# Changing a nanobody against a DUF1540 domain-containing protein

The target was a bacterial DUF1540 domain-containing protein.

Target sequence: MAMKIPHVLDCKVKSCSYNKDATCHTMAITIGQGSDPMCDTFTHLPICGGVKEAKTFVGACKMSDCSHNKNLECSAEGVHVAMKHNQPDCLTFLKR

Starting nanobody, numbered sequentially along the chain: QVQLQESGGGLVQAGGSLRLSCAASEHLDSFWALGWFRQAPGKEREFVAAITSIGDPAYYADSVKGRFTISRDNAKRTQYLQMSSLKPEDTAVYYCAAAKGYGYLNDPNDYDYWGQGTQVTVSS

Computed backbone of the complex, before any changes:
């Protein structure tokens, strides 16, 4: 069976240029910045980015201490992104 | 005023199975996340499992992955934790929890409502 695709199920970061109606529209995101499970693809520009029919997934994850991380890839069924601690975080992060 | 009530705890032999239930006073779709935590004596409350309302994905602590299954029944306003292959290390008070706001699934501070707890004791 093919590897399960860790889609971004919703994203509440309304300030992101890729966000429309709590949905991410870029093709893929990268999670992780330093020790924080931050969406590293977040962009705040005065344009509407992305592709209308995109089914965004987690393309890479730097959070090696996340229980969903397997070889720097996400194995979660899907992820939720929102502002937490004033940054756009993956709330699906589970520190092992 | 949301109320959560756990049931189904008890004494079970190692290798056995047990299903915990958590009845809610309101419809489960009003919550973003439903979760289970546990606390053994002298230890901090630890994450066990969660399910979210967007697509109903389930998430598990590494220590229970493959042995425990979280699920929900919207008609009965009840979430469940099916526990299999139980070990003495699973002995704890188990708490169900619910969150209306977005937060980390394994952070007890991000859950707004808690049950009273049900004891699970696994004998060797």
């Amino acid at each position: 069976m093919a590897m399960k695709i860790p889609h971004v199920l919703d994203c509440k970061v309304k300030s992101c240029s890729y966000n429309k109606d709590a949905t991410c529209h870029t093709m893929a995101i990268t999670i992780g910045q330093g020790s924080d499970p931050m969406c590293d693809t977040f962009t705040h520009l005065p344009i509407c980015g992305g592709v209308k029919e995109a089914k965004t997934f987690v393309g890479a994850c730097k959070m090696s201490d996340c229980s969903h991380n397997k070889n720097l890839e996400c194995s979660a069924e899907g992820v939720h992104v929102a502002m937490k601690h004033n940054q756009p975080d993956c709330l699906t992060f589970l520190k092992r | 005023q949301v109320q959560l009530q756990e049931s189904g705890g008890g004494l079970v032999q190692a290798g056995g199975s047990l299903r915990l239930s958590c009845a809610a006073s309101e419809h489960l779709d009003s919550f973003w996340a439903l979760g289970w935590f546990r606390q053994a004596p002298g230890k901090e409350r630890e994450f066990v499992a969660a399910i979210t309302s967007i697509g109903d994905p389930a998430y598990y602590a590494d220590s229970v992955k493959g042995r425990f299954t979280i699920s929900r029944d919207n008609a009965k306003r009840t979430q469940y934790l099916q526990m299999s292959s139980l070990k003495p290390e699973d002995t704890a008070v188990y708490y169900c929890a619910a969150a209306k706001g977005y937060g980390y699934l394994n952070d007890p501070n991000d859950y707004d409502y808690w049950g009273q707890g049900t004891q699970v004791t696994v004998s060797s």

All structures and binding outcomes here were predicted from modeled interfaces rather than measured.

## Step 1: Y102F and Y104N

In the starting design, our first reference, CDR3 residue Y102 hydrogen-bonded to target D10 and packed against K12, A82 and L91. Binder Y104 lay against target P37, K84, D89 and L91, hydrogen-bonding to D89.

Modeled together, Y102F and Y104N appeared to impair binding severely. No reliable pose emerged. Losing a hydroxyl at 102 or a ring at 104 could have been responsible.

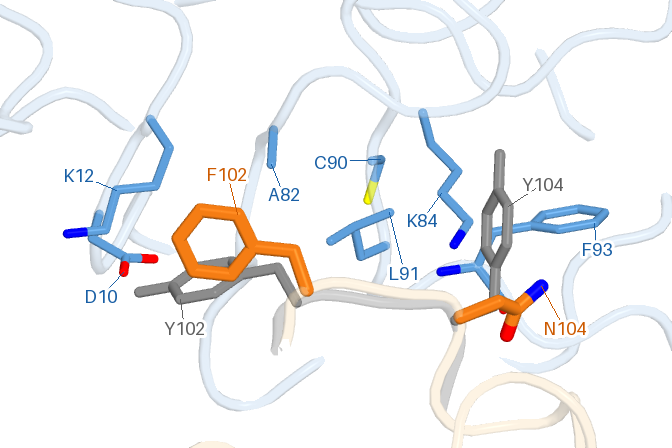
Y102F and Y104N laid onto the earlier pose near target D10, K84 and L91, with old side chains gray, new ones orange and target residues blue. Dashes in these pictures mark polar contacts in a single prediction; only those that persist from model to model count as bonds in the text.

## Step 2: T52R and Y59F

In CDR2, T52 packed against and hydrogen-bonded to target H80. Binder Y59 hydrogen-bonded to the target's G78 backbone and touched T92.

With T52R and Y59F, the nanobody was predicted to be a far looser partner. Its placement was uncertain. Arginine may have crowded H80, and phenylalanine lacks the hydroxyl that reached G78, but neither effect was isolated.

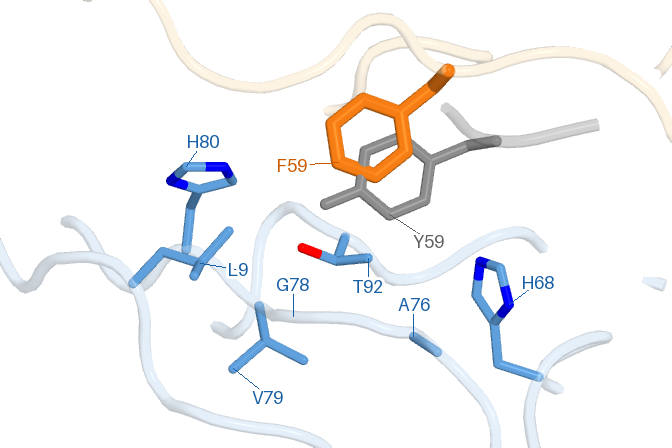
Y59F near target H68, G78 and T92.

## Step 3: A58S

CDR2 residue A58 hydrogen-bonded to target E77 through its backbone.

Swapping in serine gave a stronger predicted binder, which became the reference. S58 kept the backbone bond and added a side-chain bond to E77, while binder Y104 gained contact with target F93. A hydroxyl suits a nearby carboxylate, which may have contributed.

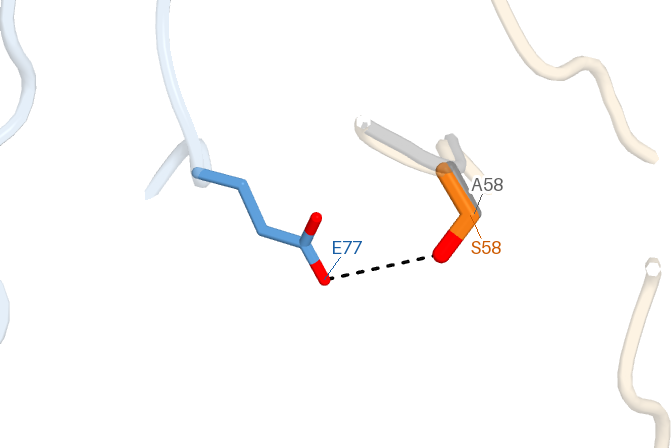
A58S beside target E77.

## Step 4: N106F and D110S

In CDR3, N106 rested against target L94, and D110 formed a salt bridge with target K84.

The computed affinity of the N106F and D110S variant fell sharply. The model could not place it confidently. Added bulk at 106 and lost charge at 110 were both plausible causes.

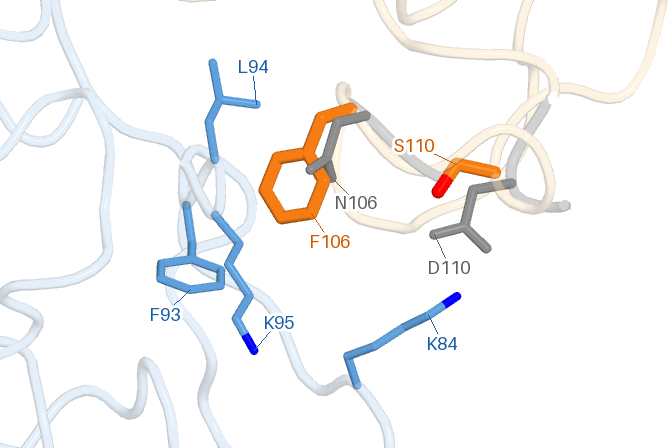
N106F and D110S laid onto the earlier pose near target K84 and L94.

## Step 5: S58K

CDR2 residue S58 bonded to target E77 through both backbone and side chain.

Per the model, S58K probably left affinity about the same, so serine stayed. Lysine kept only the backbone bond, forming no salt bridge, and binder I54 lost contact with target H80. The serine's side-chain bond therefore seemed dispensable, and the contacts did not fully explain why alanine fared worse.

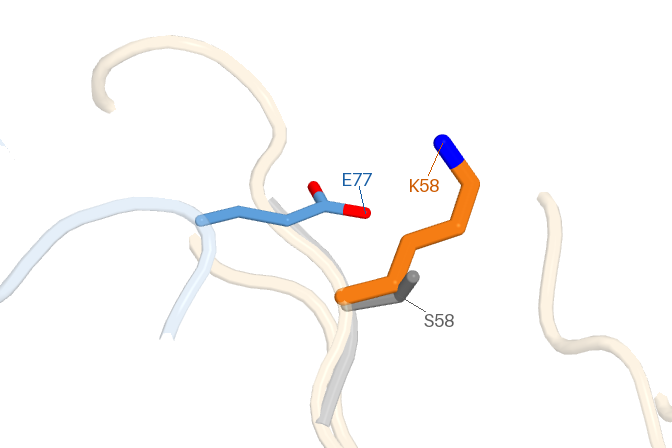
S58K beside target E77.

## Step 6: W32F and L105I

W32 in CDR1 packed against target H80 and L91, while L105 in CDR3 only grazed target L91 and L94.

In the model, W32F with L105I appeared to enhance binding, and both were carried forward. F32 retained only H80, and binder Y104 lost target F93. I105, however, made a backbone-to-backbone hydrogen bond with target L91 and packed against T92. Isoleucine favors an extended backbone, which may have helped that pairing, though neither change could be credited alone.

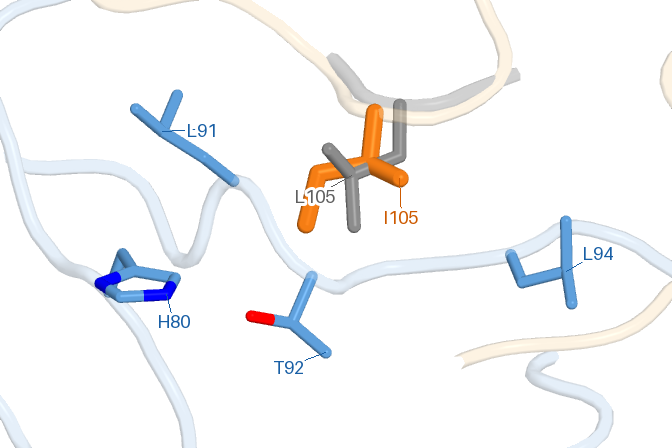
L105I near target L91, T92 and L94.

## Step 7: F32H and P57K

CDR1 residue F32 touched target H80, and CDR2 residue P57 touched target L9.

Introducing F32H and P57K made the nanobody a much looser predicted partner. No dependable pose was found. Both changes made nonpolar side chains more polar, and removing proline may also have loosened CDR2.

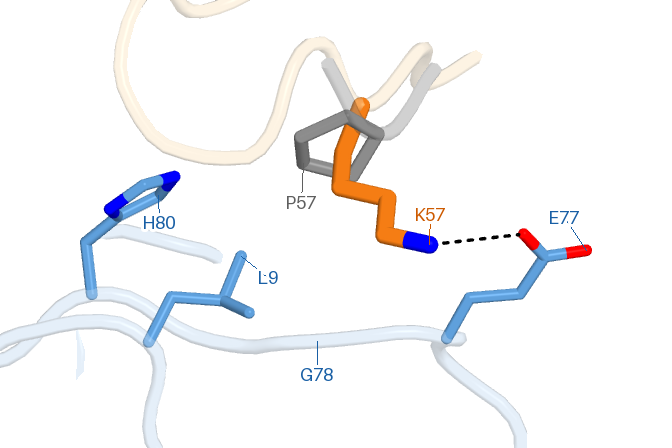
P57K near target L9, E77 and H80.

## Step 8: S58A and N106D

Binder S58 hydrogen-bonded to target E77, and binder N106 leaned on target L94.

With S58A and N106D swapped in, the design ended up a weaker predicted binder. A58 kept just its backbone bond, and D106 still touched L94. Undoing step 3 might have explained the decline, although a charge beside leucine could also have been costly.

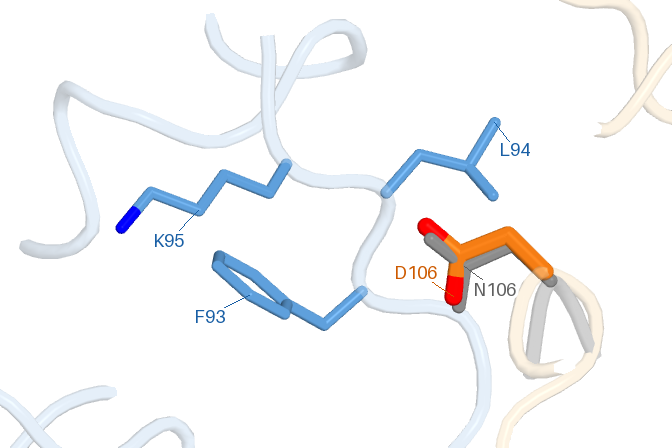
N106D near target F93, L94 and K95.

## Step 9: Y104W

CDR3 residue Y104 packed against target P37, K84, D89 and L91 and hydrogen-bonded to D89.

The Y104W variant's predicted affinity decreased greatly. Tryptophan kept K84 and L91 and reached H85, but lost P37 and D89. Its larger ring system probably fitted this patch poorly.

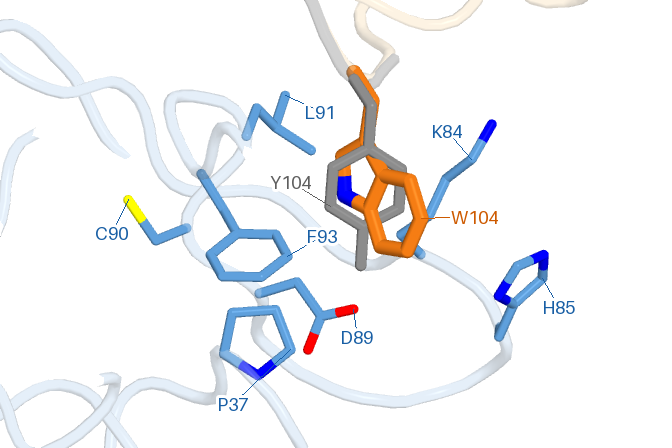
Y104W among target P37, K84, H85, D89 and L91.

## Step 10: Y104F

This change removed only the hydroxyl through which binder Y104 bonded to target D89.

According to the model, Y104F probably did little to affinity, and tyrosine was retained. Phenylalanine preserved the packing against target P37, K84, D89 and L91. Taken with step 9, this suggested that the ring's fit mattered more than its hydrogen bond.

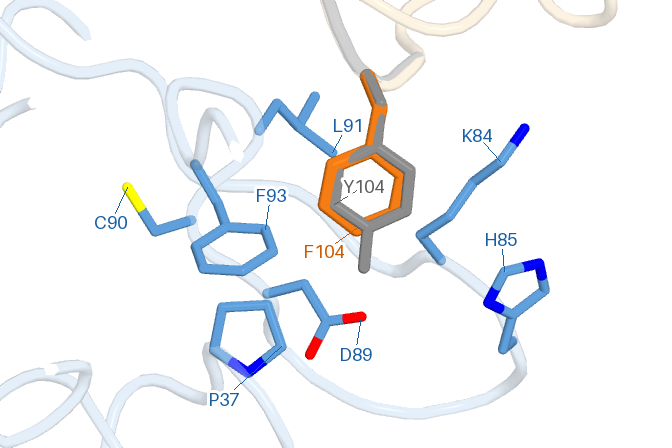
Y104F among target P37, K84, D89 and L91.

## Step 11: Y102D and Y104N

Binder Y102 bonded to target D10 and packed against D10, K12, A82 and L91, while Y104 covered the neighboring K84 and D89.

The modeled pair Y102D and Y104N appeared to damage binding badly. No convincing pose remained. Both rings were gone, and the new aspartate may have repelled target D10. Step 1 shared Y104N, making it a suspect, but it was never tested alone.

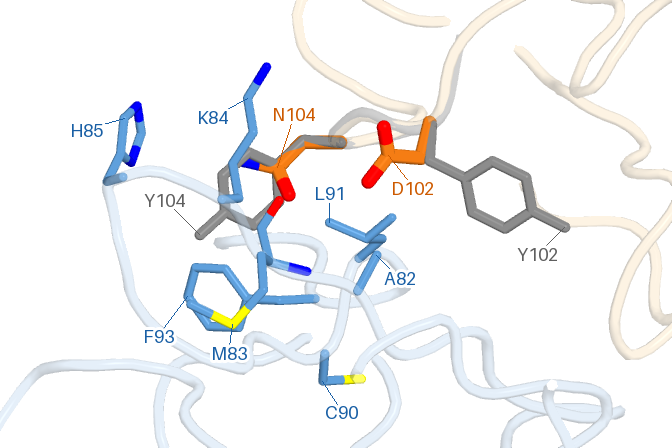
Y102D and Y104N laid onto the earlier pose near target A82, K84 and L91.

## Step 12: D110E

CDR3 residue D110 was paired with the positive charge of target K84.

With D110E, the nanobody was predicted to be an essentially unchanged partner, so aspartate stayed. Glutamate preserved the salt bridge, while binder Y104 gained target H85 and binder I105 gained packing against target L91. The flexible lysine could apparently accommodate either acid.

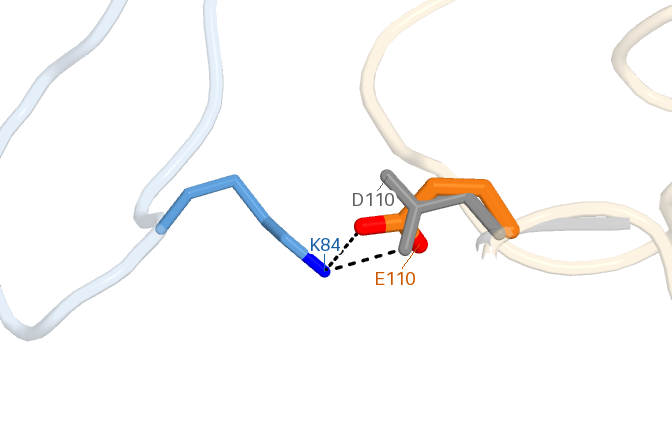
D110E beside target K84.

## Step 13: N106G

In CDR3, the side chain of N106 lay against target L94.

Putting glycine there produced a stronger predicted binder, the new reference. G106 scarcely touched L94, so added contact did not explain the gain. Glycine may have relieved loop strain beside binder I105, or spared a polar group from sitting against leucine.

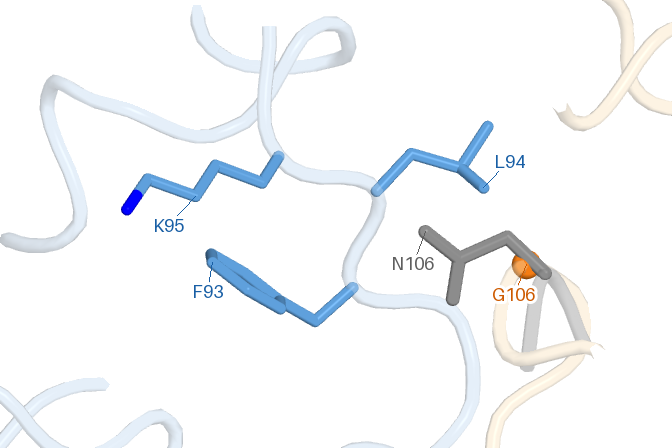
N106G near target F93, L94 and K95.

## Step 14: F32G

The ring of F32, in CDR1, rested against target H80.

The F32G variant's computed affinity decreased. Glycine made no lasting contact with the target. Packing against the histidine probably contributed, although glycine may also have made CDR1 too flexible.

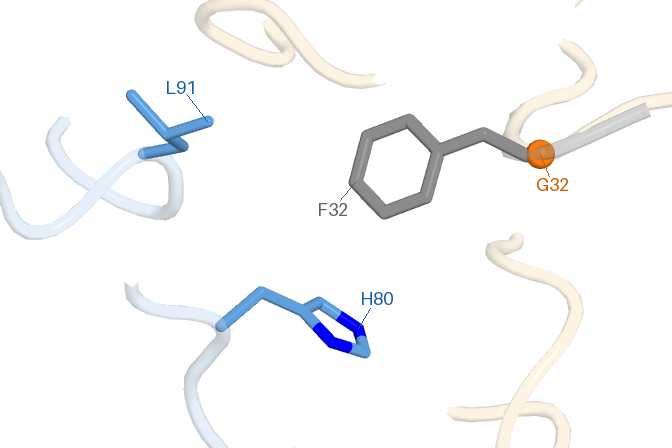
F32G near target H80 and L91.

## Step 15: Y102K

CDR3 residue Y102 hydrogen-bonded to target D10 and packed against D10, K12, A82 and L91.

Per the model, Y102K probably lowered affinity. Yet lysine formed a salt bridge with D10 and still touched K12, A82 and L91, while binder F32 gained target L91. A flexible chain probably filled the space less well than a ring, and its charge lay near target K12.

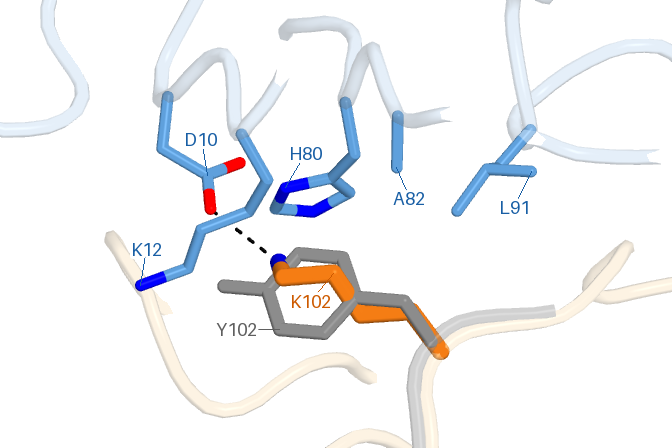
Y102K among target D10, K12, A82 and L91.

## Step 16: D110Y

Binder D110 still held its salt bridge to target K84.

When modeled, D110Y appeared to impair binding. Tyrosine found no stable target contact, and binder I105 lost its packing against target T92. Since glutamate had been tolerated, the missing negative charge was the likely reason.

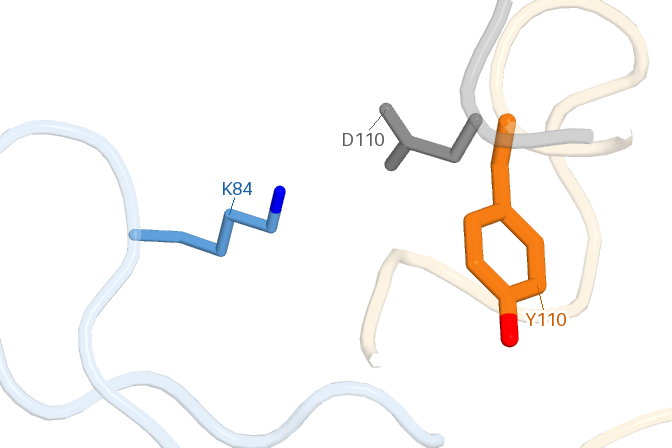
D110Y beside target K84.

## Step 17: T52I and G106Y

T52 in CDR2 touched and hydrogen-bonded to target H80, while G106 in CDR3 only brushed target L94.

With T52I and G106Y, the nanobody was predicted to be a far looser partner. I52 kept the packing but lost the bond. Y106 hydrogen-bonded to target H68 and packed against T92, F93 and L94, while binder P57 and I105 gained packing against target E77 and L91, respectively. The lost bond or strain from the bulky tyrosine may have outweighed these additions.

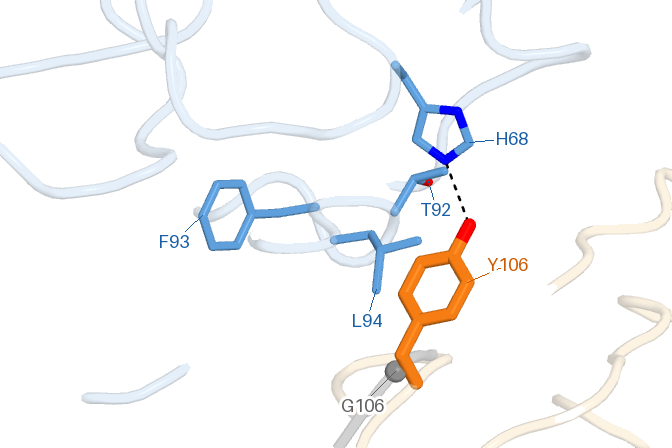
G106Y near target H68, T92, F93 and L94.

## What this target wants from a binder

The best design came from step 13. It carried W32F, A58S, L105I and N106G and was predicted to bind far better than the start, with a confidently modeled interface.

Final sequence: QVQLQESGGGLVQAGGSLRLSCAASEHLDSFFALGWFRQAPGKEREFVAAITSIGDPSYYADSVKGRFTISRDNAKRTQYLQMSSLKPEDTAVYYCAAAKGYGYIGDPNDYDYWGQGTQVTVSS

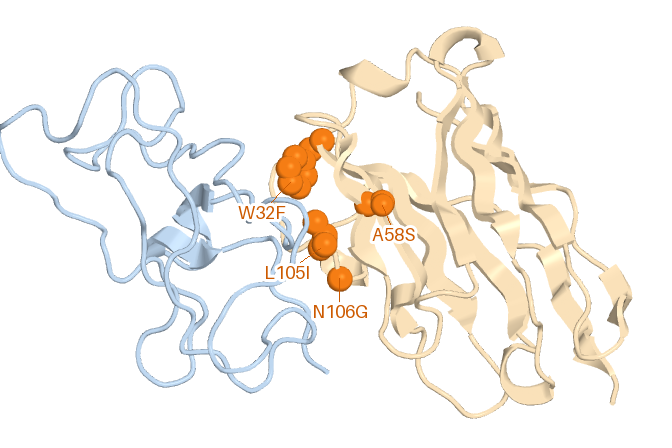
The final complex, with the target pale blue, the binder pale orange and side chains that differ from the start as orange spheres.

In the binder's CDR3, the predictions favored tyrosine at 102 against target D10, K12, A82 and L91, and tyrosine or phenylalanine at 104 against K84, D89 and L91. They also favored glycine at 106 and an acid at 110 facing target K84. Isoleucine at 105 paired with the target's L91 backbone, though its benefit was seen only alongside W32F.

Elsewhere, they favored a ring at binder position 32 against target H80, and serine or lysine over alanine at 58, where only the backbone bond to target E77 persisted in the final model. Binder T52, P57 and Y59, facing target H80, L9 and G78 respectively, seemed worth keeping but were changed only in pairs. Binder I54 against target L9 and D10, framework F47 against L94 and framework D62 paired with R96 went untested.

The predictions argued against lysine at binder position 102, tryptophan at 104, glycine at 32 and loss of the charge at 110. Asparagine at 104 and large rings at 106 also looked risky, although that evidence came only from paired changes.